# Fitting a nanobody to the β-strands of P30636

A site built largely of β-strands poses a double problem for a binder. Exposed backbone groups need hydrogen-bond partners at the right spacing, while the side chains around them need a match in shape and charge. On this target, the protein with UniProt accession P30636, those side chains mix hydrophobic groups with glutamates and lysines.

The target sequence: MSKKLKPFEILEDSCASVCIWLNGEPTAISNRAENLWNKAKYRVATDGAVNEILKRKSFVEWPHIICGDFDSINKQIDTKNAKVVHLPDQDYTDLSKSVQWCLEQKTLTSWEFENIVVLGGLNGRFDHTMSTLSSLIRFVDSQTPVIVLDSRNLVLAVPTGDSNLDVNLEMTTKMCGIIPIVQKETIVSSIGLKYEMENLALEFGKLISTSNEVTTSQVFLKSSSSLIFSIELENWVYKLDSL

The starting nanobody: EVQLVESGGGLVQPGRSLTLSCAASGFTFSSYYYGWYRQAPGKQRELVAAIYEQGHMWFDSVRGRFTISRDNAKNSIYLQMNSLRPEDTALYYCARYTTESVKVKGFDYWGQGTQVTVSS

The predicted pose of the binder on its target:
């Protein structure tokens, strides 16, 4: 029942990832995010992201896949050699549809990858950020982890039960949050945080853990419901990225 | 008048144990949550342990060594400190919580503190 979570693997050169570029605000994409996109084994852009990718054509590779509902497709969009995938279902978010489609490629095609990394889901309209968190919870039990990243944040869902979370301490300020976003009481115990919890009842609107701090590279979390875990990325990497 | 009065501090040798007490008066004790904070010379005040309706929170260096408890019948909160180290030397405060986040806000009353000194 213990699950190993290795969210910093997406930053390693040997990791085979799908990178999804979601409809995000232009200021959310850092040099780190551009590098992740360029090195991804599979690059998937939502239809709303295409314009932002075009603005950055000197710095980012073209997508392998462009997906979306394409209700008002104009032939002026040059997809080049990207495969166009129609995801017309209006009952699901762009992120949920894109993630589900990518997971299906493991069985329907020869796609092999270890992680799904999402760019552009943590800023802009706040309701879209909430939708991103909802999608993370929806896929929390997937065998393929889904990790959302922007210039300052790495965010993932932690499942019910026991989890061991690997943290690369040199890539983070260590500041973290444990957010009980599922709408019920969530009992949490931890090892490896500055403020440890022992059977502590967390609940959105009552008690949450913000401004906590990881103290080890191995963080144990026991939880009675799914959680959102967020951790702040190191400013030092920002400085290098800005050069 | 709301009062939180700490006692039980003192000078102890490393590796020994000490129990701090906090007597509460002037309000309905069972309606609140409580914590112990400490402040070492030249450092900021930090949470040591907190006790809620369900569950506990600890500063990581004291987990397994310190135990927080409450006795609603005696309107008292306790901190059992085992395996004391010189770095545990500090002024220890009892605090009353009201809501939401344990890190910084939610406190409305503090005691005067009781000094714990751990040295040979």
């Amino acid at each position: 029942m213990s699950k190993k979570l290795k969210p910093f693997e997406i930053l390693e050169d040997s990791c085979a990832s799908v990178c999804i570029w979601l409809n995000g605000e232009p200021t959310a994409i850092s040099n780190r995010a551009e590098n992740l996109w360029n090195k991804a084994k599979y690059r998937v852009a939502t239809d709303g992201a295409v314009n932002e990718i075009l603005k950055r054509k000197s710095f980012v590779e073209w997508p392998h896949i462009i997906c979306g509902d394409f209700d008002s497709i104009n032939k002026q969009i040059d997809t080049k050699n990207a495969k166009v995938v129609h995801l017309p279902d209006q009952d699901y978010t762009d992120l949920s549809k894109s993630v589900q489609w990518c997971l299906e490629q493991k069985t329907l095609t020869s796609w092999e990858f270890e992680n799904i990394v999402v760019l552009g889901g943590l800023n802009g309209r706040f309701d879209h950020t909430m939708s991103t968190l909802s999608s993370l919870i929806r896929f929390v039990d997937s065998q393929t982890p889904v990790i959302v990243l922007d210039s300052r944040n790495l965010v993932l869902a932690v499942p019910t039960g026991d989890s061991n979370l690997d943290v690369n301490l040199e890539m983070t300020t260590k500041m973290c949050g444990i957010i009980p976003i599922v709408q019920k009481e969530t009992i949490v115990s931890s090892i490896g945080l500055k403020y440890e919890m022992e059977n502590l009842a967390l609940e959105f609107g009552k008690l949450i853990s913000t401004s906590n701090e990881v103290t080890t590279s191995q963080v144990f979390l026991k939880s009675s419901s799914s959680l959102i875990f967020s951790i702040e990325l190191e400013n030092w990497v920002y400085k290098l990225d800005s050069l | 008048e709301v009062q939180l009065v700490e006692s039980g501090g003192g000078l102890v040798q490393p590796g020994r144990s000490l129990t701090l007490s906090c007597a509460a008066s002037g309000f309905t004790f069972s309606s609140y949550y409580y914590g112990w904070y400490r402040q070492a010379p030249g450092k900021q005040r930090e949470l040591v342990a907190a006790i809620y309706e369900q569950g506990h929170m600890w500063f990581d260096s004291v987990r397994g060594r310190f135990t927080i408890s409450r006795d609603n019948a005696k309107n008292s909160i306790y901190l059992q400190m085992n395996s004391l180290r010189p770095e545990d030397t500090a002024l220890y405060y009892c605090a009353r919580y009201t809501t939401e986040s344990v890190k910084v806000k939610g406190f409305d009353y503090w005691g005067q503190g009781t000094q714990v000194t751990v040295s040979s």

None of these binders has been made or assayed, and all structures and outcomes are predictions. Numbering runs sequentially along each chain and follows no antibody scheme. Each variant is built on the best design so far and compared with it.

## 1. What does H56→N do in CDR2?

The nanobody's H56 forms a backbone hydrogen bond with the target's E198. With asparagine there, the variant scores about level with the starting design, which is retained. N56 makes the same bond, and since only main-chain atoms are involved, the histidine ring is probably not needed for it.

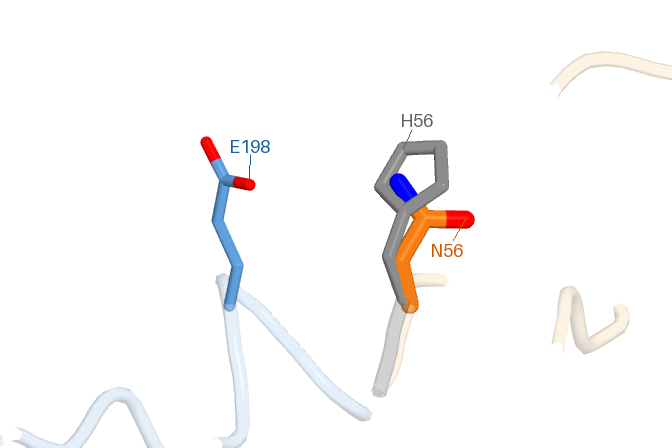
H56→N beside the target's E198, with the old side chain gray, the new one orange and the target's residues blue. Dashes in these pictures mark polar contacts in a single prediction; the text follows the consensus of the predictions, so the two can differ.

## 2. How does H56→V compare?

The same histidine, bonded to the backbone of the target's E198, now becomes a small, branched hydrophobic residue. The mutation is predicted to be harmless but no real gain, so H56 stays. V56 preserves the bond and rests against E198, although the nanobody's D60 loses its backbone bond to the target's K194. Position 56 seems to accept quite different chemistries.

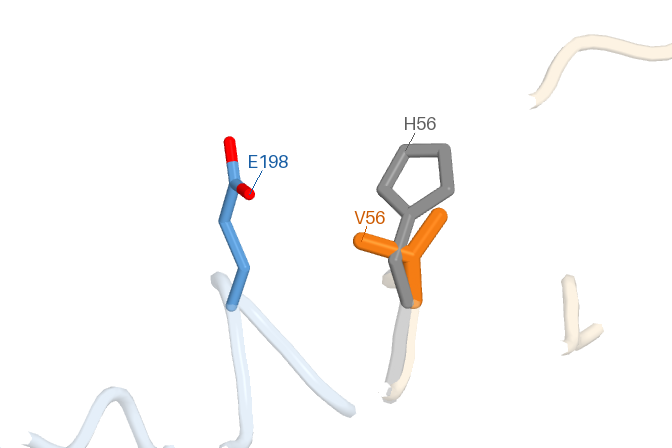
H56→V, shown with the target's E198.

## 3. What happens when W58→Y exchanges one aromatic ring for another?

In CDR2, W58 pairs its backbone with that of the target's E196 and also hydrogen-bonds to E198. The modelled interface improves greatly with tyrosine, and this becomes the best design so far.

Y58 keeps the backbone pairing and lies against E198. The nanobody's H56 gains a further hydrogen bond to that glutamate, and V102 in CDR3 gains a backbone bond with the target's I208. The smaller ring may fit better beside E198, letting both loops settle onto the strands.

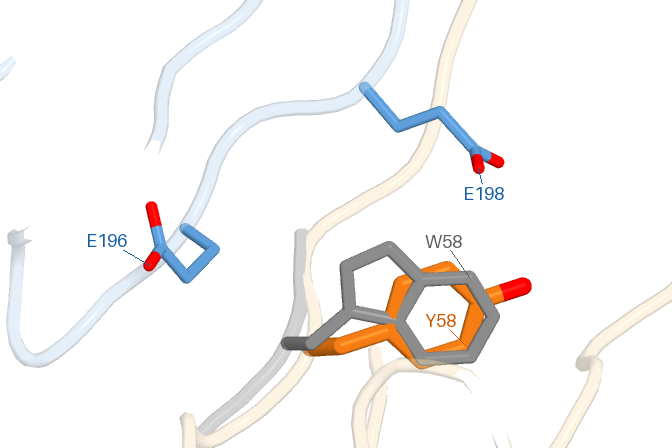
W58→Y with the target's E196 and E198.

## 4. What does a positive charge bring in Y58→K?

Lysine replaces the tyrosine that bonds to the target's E196 and leans on E198. This variant scores far below the best design so far, and Y58 is kept. The nanobody can no longer be placed reliably on the target, so there are no trustworthy contacts to explain the drop. One possibility is that a flexible chain cannot supply the flat surface of a ring, even when its charge complements the nearby glutamates.

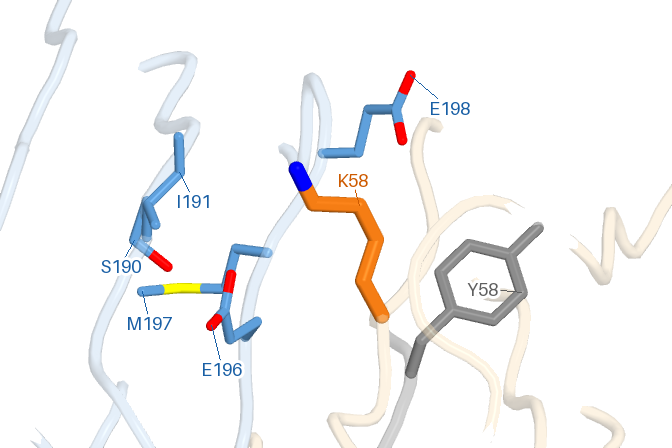
Y58→K with the target's S190, I191, E196, M197 and E198.

## 5. How do Y52→L + Q54→R act together?

Both positions lie in CDR2. Y52 sits against the target's L200 and L207, while Q54 touches A201 and bonds to its backbone. The pair is predicted to be very harmful and is not carried forward.

R54 holds on to A201, touches the target's I187 and forms a salt bridge with E185. L52, however, reaches only L200, and the backbone bond from the nanobody's V102 to the target's I208 is among the contacts lost elsewhere. Removing the ring from L207 is a plausible cause, though the two mutations are not separated here.

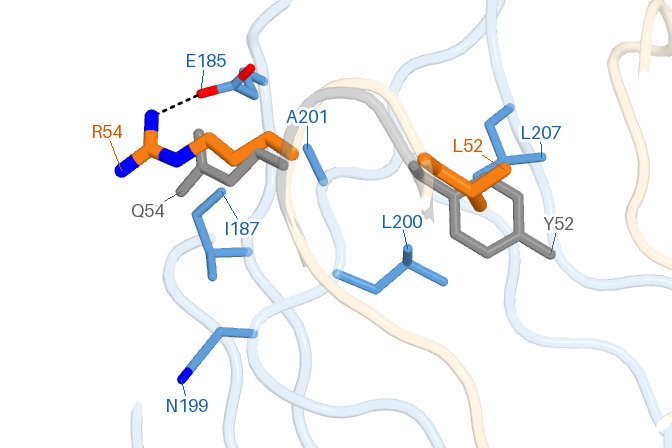
Y52→L + Q54→R among the target's E185, I187, N199, L200, A201 and L207.

## 6. What about Y52→I + Q54→W?

Isoleucine replaces the tyrosine on the target's L200 and L207, and tryptophan replaces the glutamine on A201. The modelled interface deteriorates sharply, so neither mutation is kept. No dependable binding arrangement emerges. The missing ring at 52, the added bulk at 54 or both could be responsible.

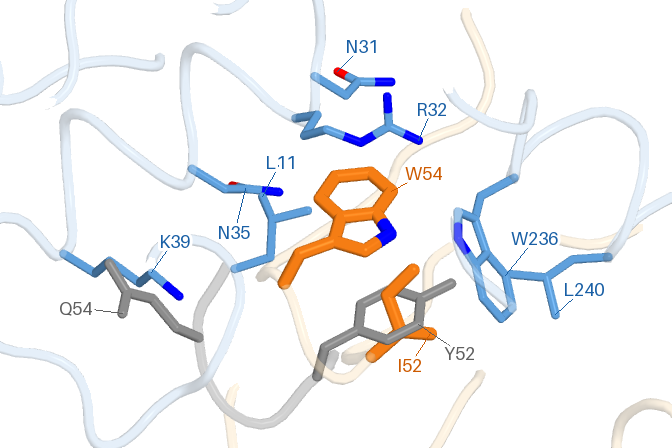
Y52→I + Q54→W, with the old binder laid onto the new pose and the target's L11, N31, R32, N35, K39, W236 and L240 drawn.

## 7. What does Q54→K do by itself?

Only Q54 changes, the residue that contacts the target's A201 and pairs with its backbone. Lysine is predicted to be helpful, and the variant becomes the best design so far.

K54 retains those interactions and also lies against the target's E185, forming a salt bridge. The likely benefit is a charge pair added without disturbing the other contacts. Arginine makes that bridge too in variant 5, which suggests that it cannot offset the loss of Y52, or that arginine fits less well.

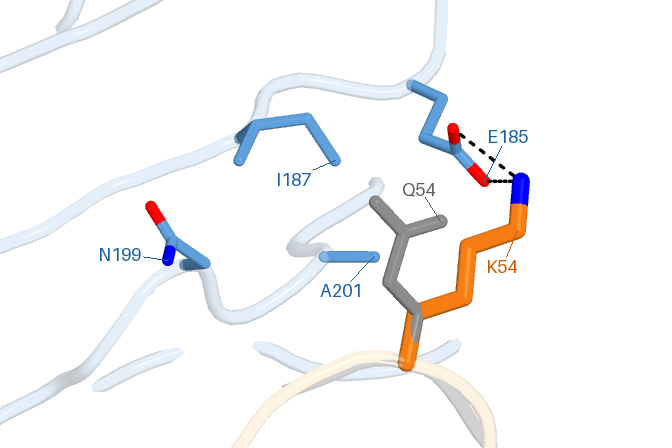
Q54→K with the target's E185, I187, N199 and A201.

## 8. What follows from K54→H + F59→Q?

K54 engages the target's E185 and A201, while F59, further along CDR2, rests on the target's K194 and Y195. Changing both gives a variant that scores far below the best design so far, and it is set aside.

H54 stays on A201 and touches I187 but makes no salt bridge, as expected of a mostly neutral side chain. Q59 contacts K194 and leaves Y195. Either the lost charge pair or the lost hydrophobic contact could account for the drop.

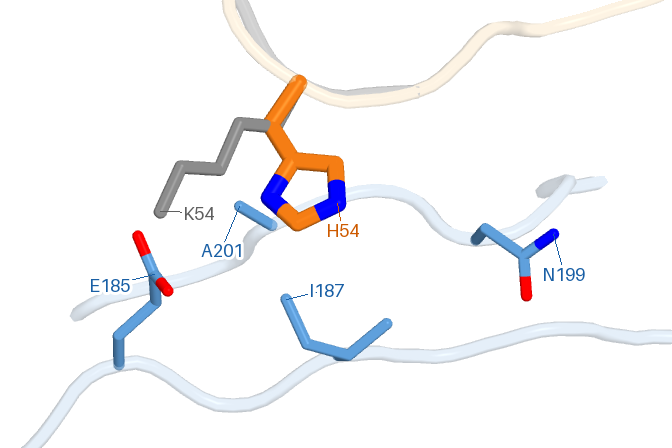
K54→H with the target's E185, I187, N199 and A201.

## 9. How does the interface respond to M57→L + E100→G?

M57 in CDR2 touches the target's Y195, and E100 in CDR3 makes a backbone bond with the target's I208. Together the mutations are predicted to be roughly neutral, and the design stays as it is.

L57 touches both Y195 and the target's M197, and G100 maintains the backbone bond without a side chain. Meanwhile, the nanobody's V102 loses its contacts with M197 and L200 and its bond to I208. The gains and losses may cancel.

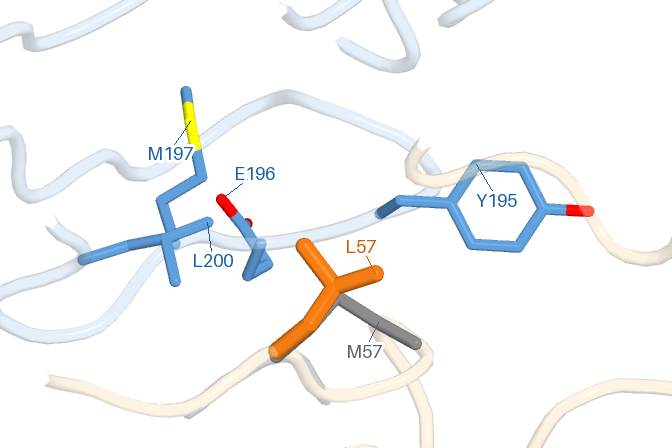
M57→L with the target's Y195, E196, M197 and L200.

## 10. What if Y52→I + F59→V swap rings for branched chains?

The nanobody's Y52 covers the target's L200 and L207, and its F59 covers the target's K194 and Y195. The modelled interface deteriorates greatly, and both mutations are dropped.

V59 still touches the same partners, but I52 misses L207. The nanobody's K54 also loses its salt bridge to E185 and its backbone bond to A201, while its E53 comes close to the like-charged E185. Every variant lacking Y52 fares badly, so the ring may help position this part of CDR2, although it is never changed alone.

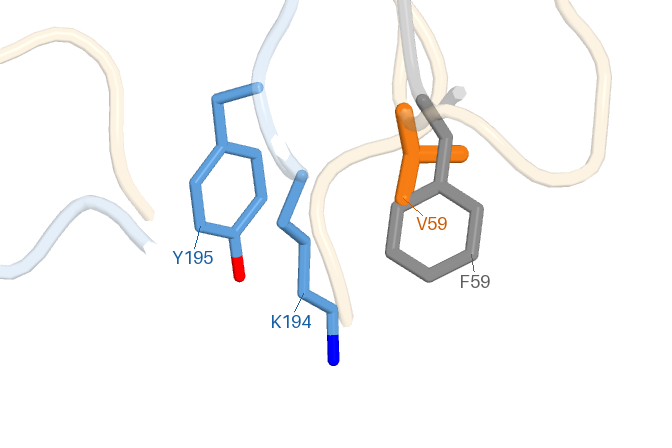
F59→V with the target's K194 and Y195.

## 11. What is the effect of F59→I + K103→V?

These residues approach the target's Y195 from different loops. F59 in CDR2 also touches the target's K194, and K103 in CDR3 also touches its S211. The variant scores slightly above the best design so far and takes its place.

I59 contacts Y195 but no longer K194, and V103 contacts Y195 and the target's N212. Compact hydrophobic groups may suit the surroundings of this tyrosine a little better, but the small gain cannot be assigned to either mutation.

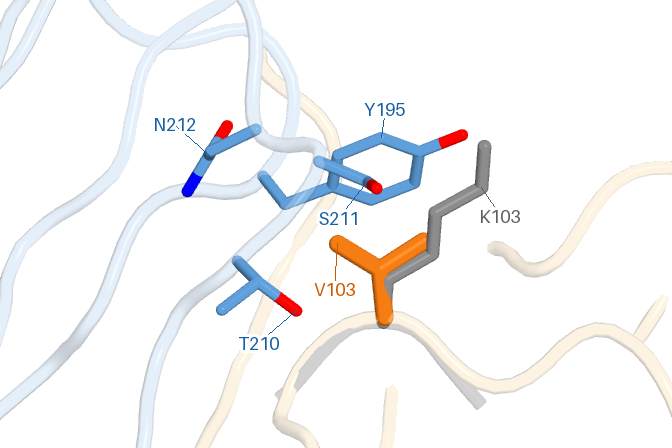
K103→V with the target's Y195, T210, S211 and N212.

## 12. How does S101→L fare in CDR3?

S101 only grazes the target's L207, I208 and T210. Leucine is predicted to be slightly harmful, so serine remains.

L101 makes similarly faint contact, now with K206, L207 and I208. Among other shifts, the nanobody's E100 loses its backbone bond to I208, and its I59 moves from the target's Y195 to K194. The larger side chain seems to unsettle existing contacts without finding a pocket of its own.

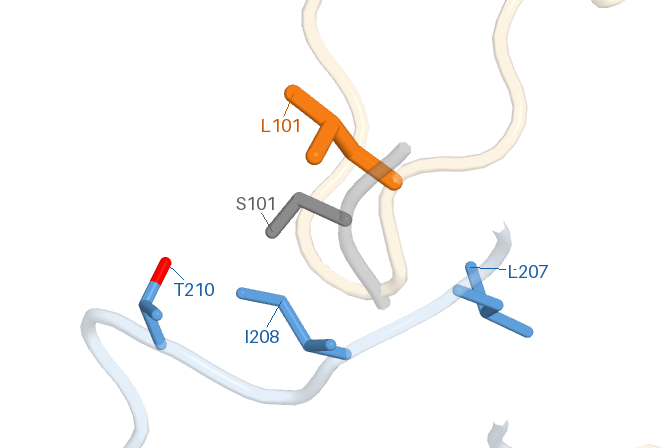
S101→L with the target's L207, I208 and T210.

## 13. What comes of K54→S + M57→Y?

Serine replaces the lysine that engages the target's E185 and A201, and tyrosine replaces the methionine on the target's Y195. The result scores far below the best design so far and is discarded. Its position on the target is too uncertain for contacts to be read. Serine cannot form a salt bridge and tyrosine may crowd Y195, but both explanations are conjecture.

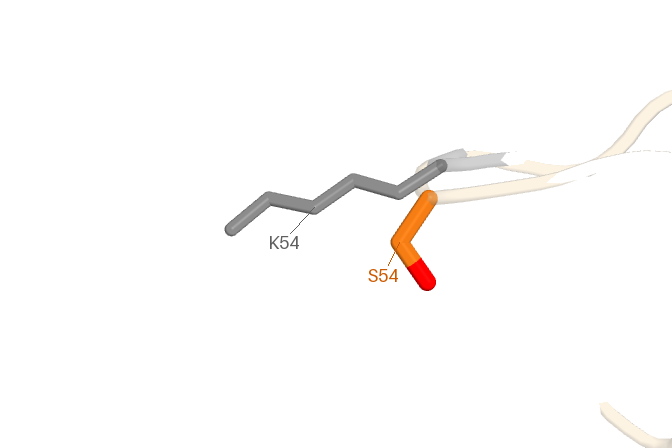
K54→S, with the old binder laid onto the new pose and no target residue near enough to draw.

## 14. What do H56→M + T99→I change?

H56 pairs with the backbone of the target's E198 and makes a further hydrogen bond to that residue. T99 in CDR3 just brushes the target's K206 and L207. The pair is predicted to be harmless without being helpful, and it is not adopted.

M56 keeps the backbone bond and trades the other for close contact with E198, while I99 remains at the fringe. This fits the idea that position 56 contributes mainly through its backbone.

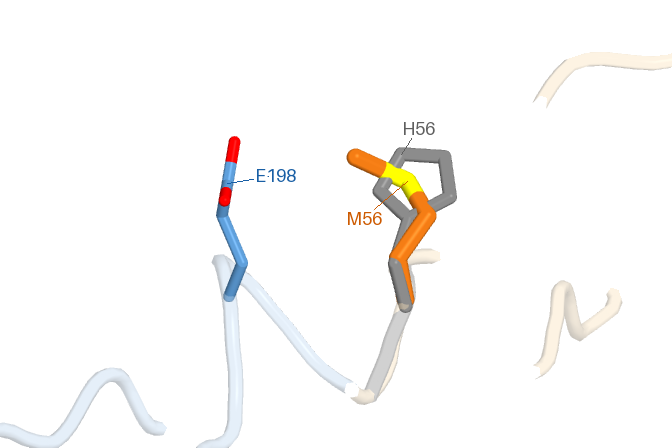
H56→M beside the target's E198.

## Which design comes out on top?

Variant 11 is the overall best, carrying Q54→K + W58→Y + F59→I + K103→V. It scores far above the starting design, and its interface is predicted with confidence.

Its sequence: EVQLVESGGGLVQPGRSLTLSCAASGFTFSSYYYGWYRQAPGKQRELVAAIYEKGHMYIDSVRGRFTISRDNAKNSIYLQMNSLRPEDTALYYCARYTTESVVVKGFDYWGQGTQVTVSS

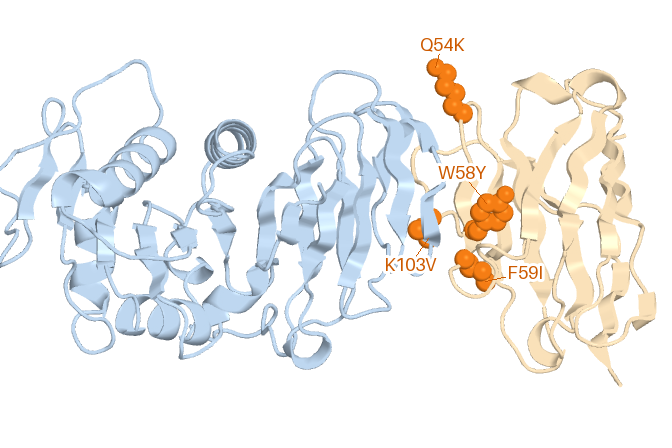
The whole final complex, with the target pale blue, the binder pale orange and the side chains that differ from the start as orange spheres.

## What does this target want from a binder?

The predictions favor a nanobody that pairs backbone with backbone. Its residues 54, 56, 58 and 60 bond to the target's A201, E198, E196 and K194 respectively, while 100 and 102 in CDR3 bond to I208.

Among the binder's side chains, the clearest preferences are tyrosine at 58, against the target's E198, and lysine at 54, paired with its E185. Paired mutations give less direct support for a tyrosine at 52 spanning the target's L200 and L207, and for moderately sized hydrophobic residues at 57, 59 and 103 around its Y195. The binder's V102 adds nonpolar contact with the target's M197, L200 and L207. Position 56 tolerates polar and hydrophobic residues alike.

The predictions disfavor lysine at 58 and, mildly, leucine at 101. They also weigh against combinations that put an aliphatic residue at 52 or remove the positive charge at 54.